# Side-chain swaps in a nanobody against a bacterial peroxiredoxin

The binder covers a surface made mainly of loops, with neighbouring helix and strand residues, on a thioredoxin-dependent peroxiredoxin from Verrucomicrobiota. This surface combines charged side chains, exposed backbone and a small hydrophobic patch.

Target sequence: MKLKIGDRAPEFRATAISGKYGAGQEVKLSDFRGEHVILYFYPKDNTPGCTTQACDLRDAWEEVKGSAQIFGVSVDSTASHQKFIDKFRLPFPLLSDSDKTLMKSYGVWVKKNFLGKKYMGTERTTFIIDPKGRIAKIFRKVKPNEHIDLLRQSIGHENSCEEKSGPERKSKRDRVQKK

Starting nanobody (VHH, 126 residues): QVQLVESGGGLVQAGDSLRLSCAASGRTSGIRLRAWFRQAPGKEREFVAAIASGFSDTYYADSVRGRFTISKDNAKNTVNLRMNSLKSEDTAIYYCAALARRGNSDLEDPKDYDYWGQGTQVTVSS

Predicted structure:
């Protein structure tokens, strides 16, 4: 079943590598209530697209790190993750989903078609999960080189305004009684 | 160190609208959520609405959903609460609050908020 905006994000328990988690610590989604969580699912460590995506996030890390807990997720082992992090100096943590439990619960372990051959693989997808643990945004079939701009756009409503409304001016006039 | 100051309270008639404002000053860069709570006489302080700093997500108590709108102005470092279709049950002291702590927090629980304003009275007469 495909997740949609507003759904309760599936709970997970996974080993996180690097960042504040060092050589590995278990994390749960419910540990992060009160914060935004970004899960970006990618197919495989140390491949061209996945490296581009990770390095773009690395290069913008100081800009985005304060806005959310951010995890990359792939089926690779913790050992593979450690090598990928070391090779490209990734400052953010990665989750190991070698049994595919996390990918299946998020609906991103899908049938893919490459040169006529069908196989199971990871659909490159980013979820933004809100402080109540609900799905706030979904970016499906993400192109690696566009990913950081999608994150920036999601964060960049710093000067949002109320929707324009004609009745609001009349309401203020009608309701002014401050004593 | 964060200071919060509410304004805009007052006495209005049922069915009227009112806008509350909360100005924040000090070291506000670590604040992740800004919220309004209210306390009616003889009742516990209850959640009204919240807005996230970086993502502009909004959250509302069921009793105000569709009537109240929370918004923010980052340039002025203010959070606003537009209250439409006011009812006598909305009579309360309204407090703004800010959540900066990390980890397991409930955005609807006043005990999880780090900074509080002094409150502004809203009174809705029938």
């Amino acid at each position: 079943m495909k997740l949609k905006i507003g759904d309760r994000a599936p709970e997970f328990r996974a080993t996180a590598i690097s960042g504040k988690y060092g050589a590995g610590q278990e994390v749960k989604l419910s540990d992060f209530r009160g914060e935004h969580v970004i899960l970006y699912f990618y197919p495989k460590d140390n491949t061209p697209g996945c490296t581009t995506q990770a390095c773009d996030l690395r290069d913008a890390w100081e800009e985005v790190k304060g806005s959310a807990q951010i995890f990359g997720v792939s089926v690779d082992s913790t050992a593979s993750h450690q090598k990928f992090i070391d090779k490209f100096r990734l400052p953010f943590p990665l989750l190991s989903d070698s049994d595919k439990t996390l990918m299946k619960s998020y609906g991103v372990w899908v049938k893919k078609n490459f040169l006529g051959k069908k196989y199971m693989g990871t659909e490159r997808t980013t979820f933004i999960i809100d402080p109540k643990g609900r799905i706030a945004k979904i970016f499906r079939k993400v192109k690696p080189n566009e990913h950081i701009d999608l994150l920036r756009q999601s964060i960049g409503h710093e000067n949002s305004c109320e929707e324009k409304s004609g009745p609001e001016r009349k309401s203020k006039r009608d309701r002014v009684q401050k004593k | 160190q964060v200071q919060l100051v509410e304004s805009g309270g007052g006495l209005v008639q049922a069915g009227d609208s009112l806008r509350l404002s909360c100005a924040a000053s000090g070291r506000t860069s670590g604040i992740r959520l800004r919220a309004w709570f209210r306390q009616a006489p003889g009742k516990e302080r209850e959640f009204v609405a919240a807005i996230a700093s970086g993502f502009s997500d909004t959250y509302y108590a069921d009793s105000v959903r569709g009537r109240f709108t929370i918004s923010k102005d980052n340039a002025k470092n203010t959070v606003n609460l537009r209250m439409n279709s006011l009812k006598s049950e909305d009579t309360a002291i309204y407090y703004c609050a800010a959540l900066a702590r990390r980890g397991n927090s409930d955005l609807e629980d006043p005990k999880d908020y780090d900074y509080w304003g002094q409150g502004t009275q809203v009174t809705v007469s029938s």

Numbering is sequential along each chain and follows no antibody scheme. Every structure here, and every gain, loss or lack of change in binding, is computed rather than measured.

At the start, binder F55 in CDR2 rests against target H36, S67, A68, I128, S154 and I155, while CDR3 meets the target's D31–E35 stretch and K132. Each round applies one or more swaps to the parent sequence, the best design so far, and is judged against it.

## 1. L107→G

The L107→G variant is predicted to bind the target far worse. In the parent, this CDR3 leucine lies against target K132; with glycine, no reliable binding pose emerges. Removing the side chain probably costs that packing and may also loosen the loop.

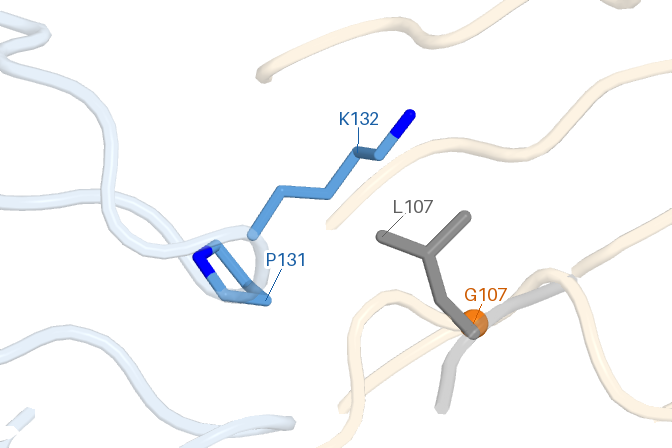
L107→G laid onto the parent's pose near target P131 and K132, with the old side chain gray, the new residue orange and target residues blue. In every panel, a dashed line is a polar contact in that particular model; a bond that most other predictions lack is treated as absent in the text.

## 2. I31→V

The I31→V variant probably binds about equally well, as modelled. The pose shifts, but neither isoleucine nor the smaller valine makes steady target contact from this CDR1 position, which may explain the tolerance. The parent sequence is retained.

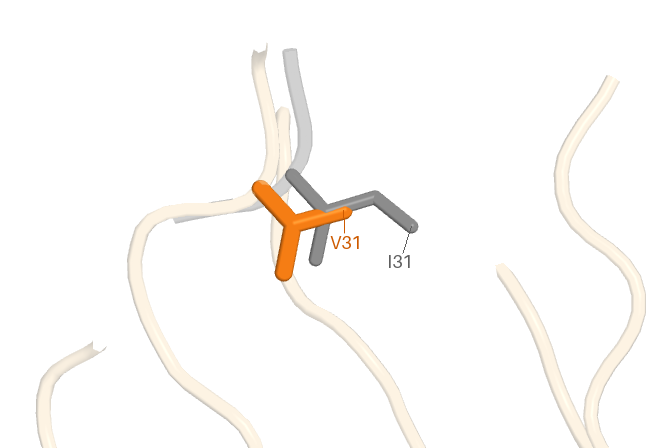
I31→V, with no target residue close enough to be drawn.

## 3. R102→E

For R102→E, the computed binding verdict is strongly unfavorable. The CDR3 arginine lies against target E35 and forms a salt bridge with it, whereas glutamate only grazes target K20 in a shifted pose. Reversing the charge likely turns attraction to E35 into repulsion.

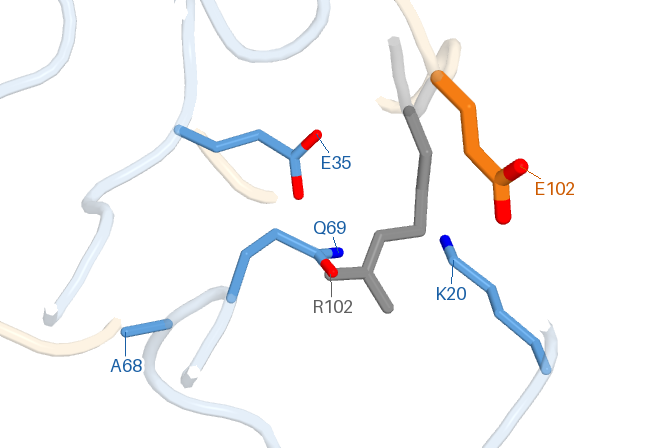
R102→E with target K20, E35, A68 and Q69.

## 4. S105→G

In this binder, S105→G sharply reduces predicted binding. The CDR3 serine forms backbone-to-backbone hydrogen bonds with target R33 and G34, and the variant cannot be placed with confidence. Glycine could make the same bonds, so its greater flexibility is a plausible cause.

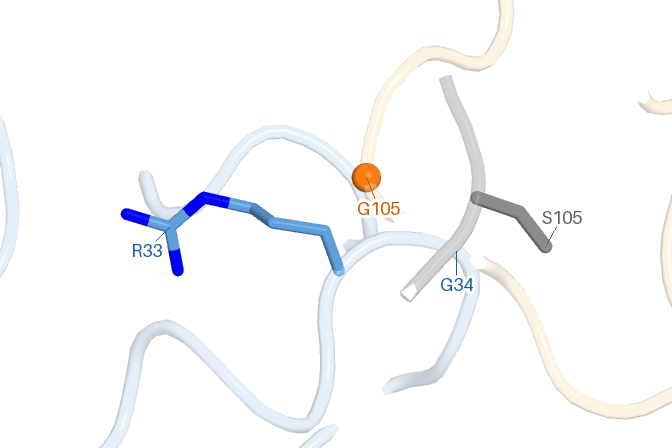
S105→G laid onto the parent's pose, with target R33 and G34.

## 5. R102→Q

The expected effect of R102→Q is weaker binding. Glutamine still touches target E35 and hydrogen-bonds to target K20 and Q69, but cannot form a salt bridge. As the pose shifts, binder R32 gains a salt bridge to E35, binder L33 and D57 gain packing, and binder Y59 loses its packing against target D130.

The penalty is smaller than with glutamate, consistent with a preference here for positive over negative charge. The starting design remains the parent sequence.

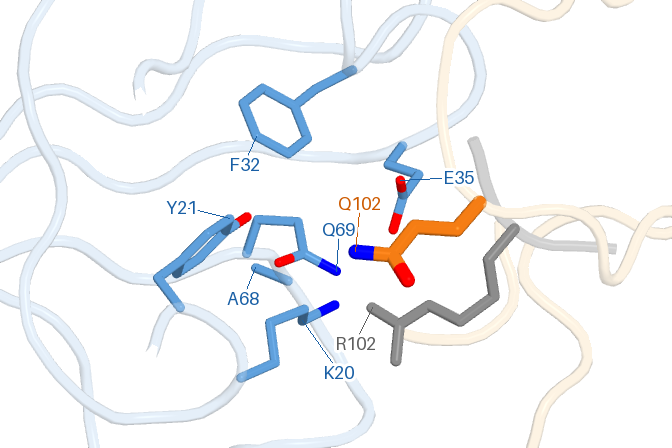
R102→Q with target K20, Y21, F32, E35, A68 and Q69.

## 6. I31→V/A100→L/D109→N

Under I31→V/A100→L/D109→N, predicted affinity moves upward. Position 31 in CDR1 and positions 100 and 109 in CDR3 have no steady target contact before or after. The pose shifts, and binder N104 gains a backbone-to-backbone hydrogen bond with target R33.

An indirect effect on loop shape is possible, but no single swap can take the credit, and I31→V alone is neutral in round 2. All three enter the parent sequence.

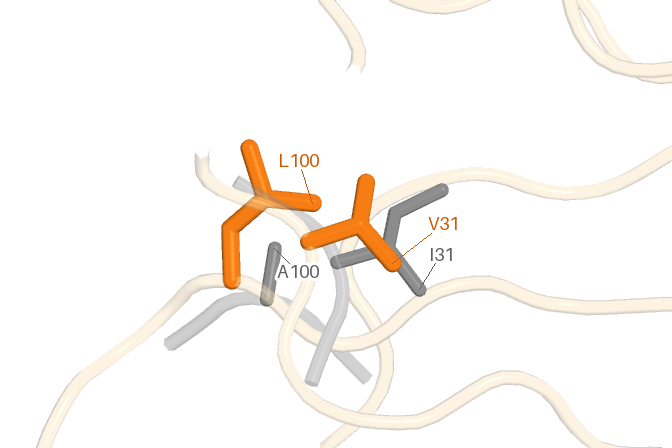
I31→V and A100→L, with no target residue near enough to be drawn.

## 7. D57→P

The D57→P variant is modelled as binding the target far worse. The CDR2 aspartate hydrogen-bonds to target H36, although it sits near the like charge of target D130. With proline, no dependable pose is found. Proline lacks the polar side chain and restricts the backbone, and either change could contribute.

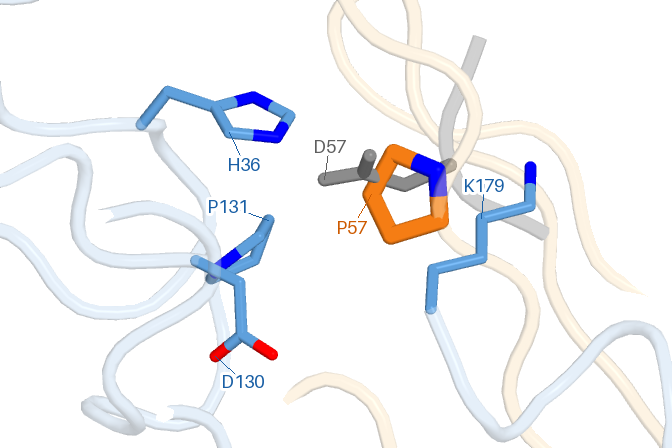
D57→P with target H36, D130, P131 and K179.

## 8. R102→Y

The R102→Y variant probably binds much worse, according to the prediction. Arginine's packing and salt bridge with target E35 give way to an uncertain pose. Like glutamate and glutamine, tyrosine removes the positive charge, and its rigid ring may also fit poorly.

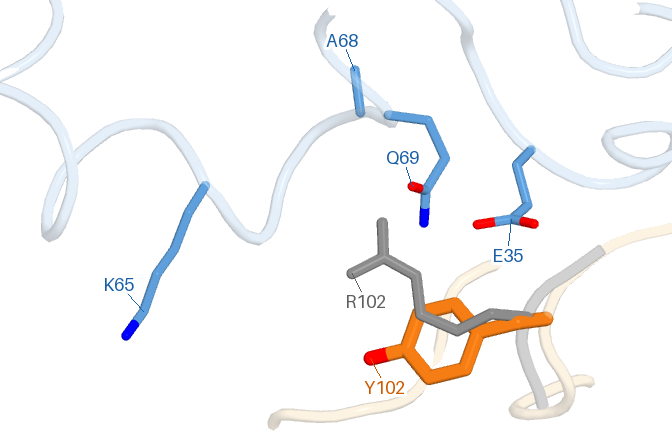
R102→Y with target E35, K65, A68 and Q69.

## 9. R32→A

For R32→A, the predicted binding verdict is favorable. The CDR1 arginine rests on target E35, while alanine only brushes G34 and E35. In the shifted pose, binder R101 gains packing against E35, and binder D57 and N104 settle against target H36 and D31, respectively. Binder R102 loses its salt bridge to E35, so that particular pairing appears dispensable in this setting.

Trimming R32 may relieve crowding among the arginines around E35. The swap is carried forward.

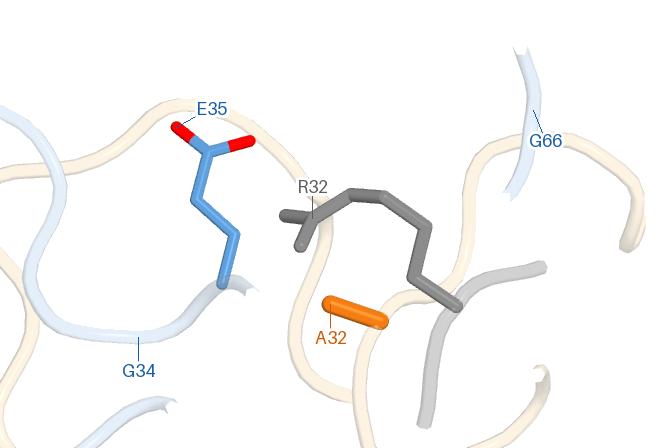
R32→A with target G34, E35 and G66.

## 10. R101→L

In this binder, R101→L greatly reduces computed binding. The CDR3 arginine lies against target E35 and G66, forming a salt bridge with the former and a hydrogen bond to the backbone of the latter. Leucine keeps the packing in a shifted pose but makes neither polar interaction, suggesting that the site needs arginine's charged, hydrogen-bonding tip.

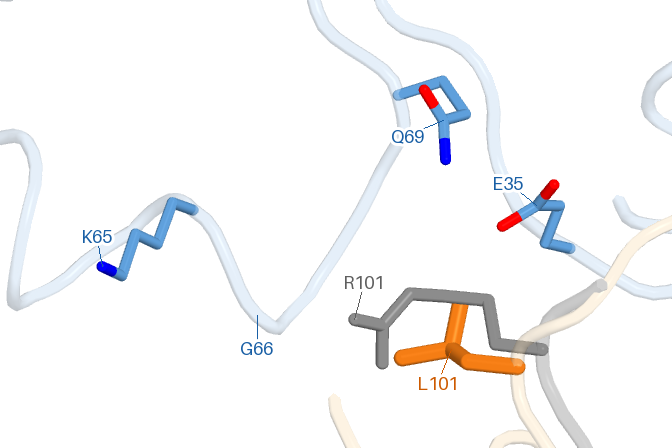
R101→L with target E35, K65, G66 and Q69.

## 11. S105→V

The predicted effect of S105→V is that binding gets weaker. The pose shifts, and valine retains the backbone hydrogen bond with target R33 but merely rests against G34, where serine forms a hydrogen bond. Together with the glycine result, this suggests that the backbone pairing needs a residue that is neither too flexible nor branched close to the main chain.

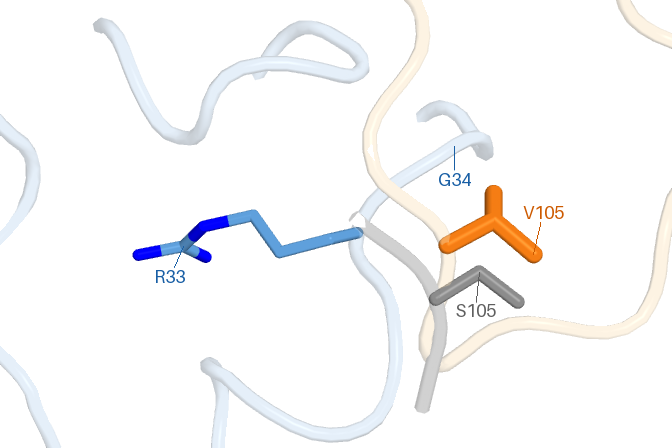
S105→V with target R33 and G34.

## 12. L33→F/G54→I/L99→E

Under L33→F/G54→I/L99→E, modelled affinity moves steeply downward. In the parent, L33 in CDR1 sits against target G34 and P131, G54 in CDR2 lightly contacts target S67 and I155, and L99 in CDR3 grazes target G34. The variant has no well-defined pose. Added bulk or a new negative charge near target E35 could be responsible, but the effects cannot be separated.

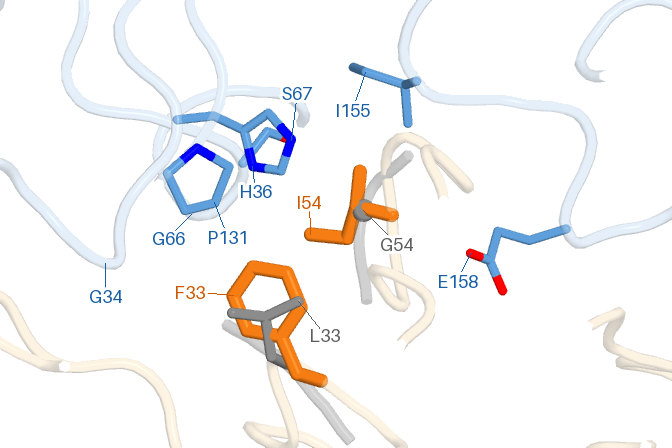
G54→I and L33→F with nearby target residues, including G34, S67, P131 and I155.

## 13. L99→R/R101→K/L107→I

The L99→R/R101→K/L107→I variant is expected to bind the target far worse. These CDR3 swaps alter a light contact with target G34, the polar network at target E35 and G66, and the packing on target K132, respectively. No reliable pose results. Lysine preserves charge and isoleucine preserves hydrophobicity, but both change shape, and the new arginine at 99 could equally be the cause.

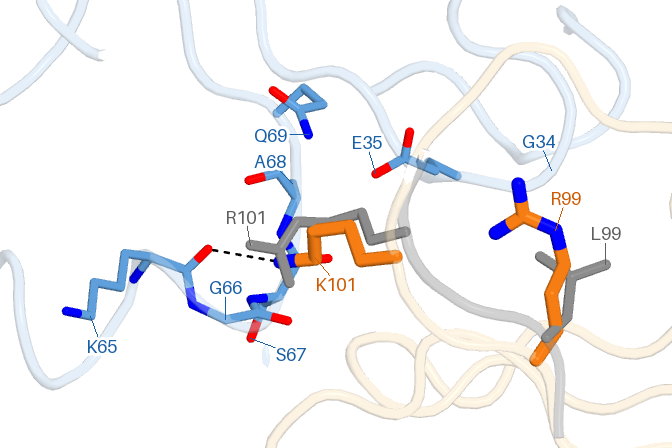
R101→K and L99→R with nearby target residues, including G34, E35, K65 and G66.

## 14. S56→T/D57→E/L107→S

The S56→T/D57→E/L107→S variant probably binds much worse, as computed. In the parent, S56 in CDR2 has no steady contact, D57 touches and hydrogen-bonds to target H36, and L107 lies against target K132. The variant's placement is uncertain. Losing the leucine echoes round 1, although the CDR2 swaps may share the blame.

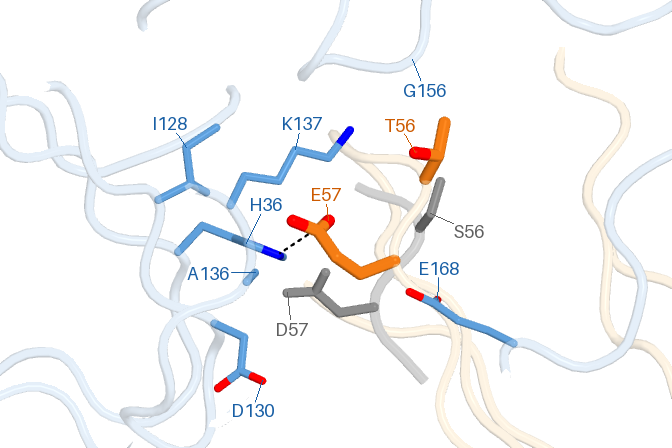
D57→E and S56→T with nearby target residues, including H36, D130, A136 and G156.

## 15. G54→H

For G54→H, the modelled binding verdict is favorable. Glycine only skims target S67 and I155, whereas histidine packs against S67 and forms a backbone-to-backbone hydrogen bond with target G156.

The shifted pose also engages the framework. Binder K72 pairs its backbone with that of target S160, binder D73 rests on target N159, and binder N74 hydrogen-bonds to the backbone of target H157. Binder D57 loses its packing on target H36 but is no longer close to the like charge of D130. The wider interface plausibly explains the gain, and H54 joins the parent sequence.

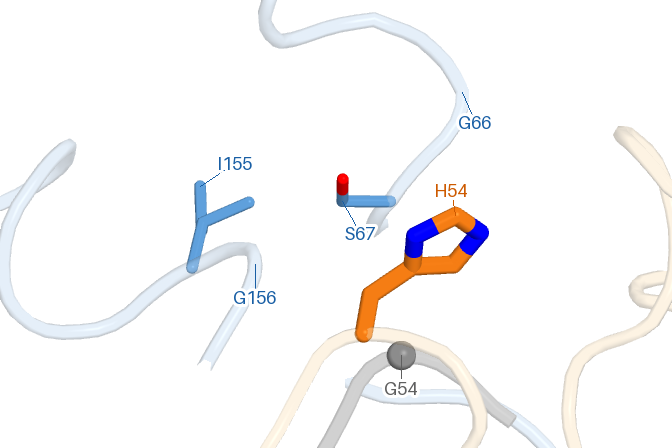
G54→H with target G66, S67, I155 and G156.

## 16. D57→M

In this binder, D57→M reduces predicted binding. Methionine trades aspartate's hydrogen bond to target H36 for packing against H36 and A136. Binder H54 and N74 also lose their hydrogen bonds to target G156 and H157. As with proline, a nonpolar side chain seems a poor substitute for the polar contact, and the parent sequence stands.

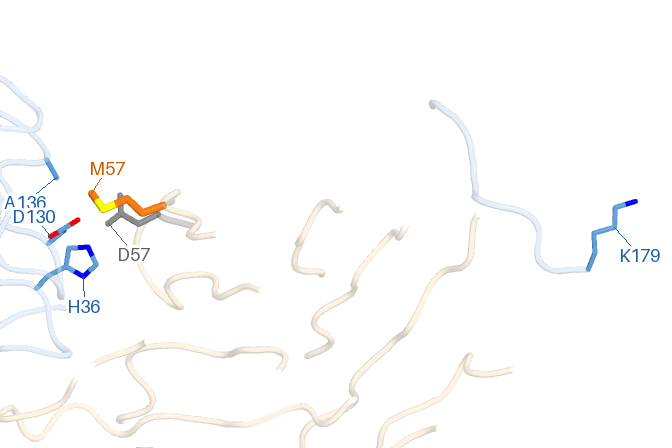
D57→M with target H36, D130, A136 and K179.

## Final design

The best design is the round 15 variant, which carries I31→V/R32→A/G54→H/A100→L/D109→N. It is predicted to bind far better than the starting nanobody, and its interface is modelled with confidence.

Final sequence: QVQLVESGGGLVQAGDSLRLSCAASGRTSGVALRAWFRQAPGKEREFVAAIASHFSDTYYADSVRGRFTISKDNAKNTVNLRMNSLKSEDTAIYYCAALLRRGNSDLENPKDYDYWGQGTQVTVSS

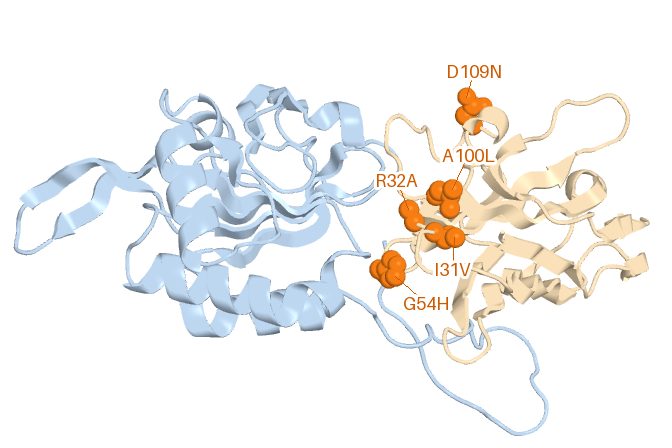
The whole final complex, with the target pale blue, the binder pale orange and side chains that differ from the start as orange spheres.

## What this target wants from a binder

The predictions favor a CDR3 that follows the backbone of the target's D31–E35 stretch through binder G103, N104 and S105, with serine preferred to glycine or valine at 105. They favor arginine at 101, which pairs with target E35 and reaches the backbone of K65 and G66, together with a small alanine at 32. Arginine also outperforms every replacement tried at 102, although those comparisons precede the loss of its salt bridge. At target K132, binder L107 supplies hydrophobic packing and binder E108 a salt bridge.

In CDR2, the predictions favor histidine at 54 against target S67 and a hydrogen-bonding aspartate at 57 facing target H36. The binder's aromatic F55 covers the hydrophobic patch and its Y59 meets target D130 and K132, although neither is tested by a swap. Framework residues K72–N74 extend the interface along target H157–S160, while binder R19 and R82 form salt bridges with target E162 and E168.

The predictions disfavor removing the positive charge at binder 101 or 102, placing glycine at 105 or 107, and putting proline or methionine at 57. Combined swaps that include interface positions also fare poorly here, even when some of them look conservative.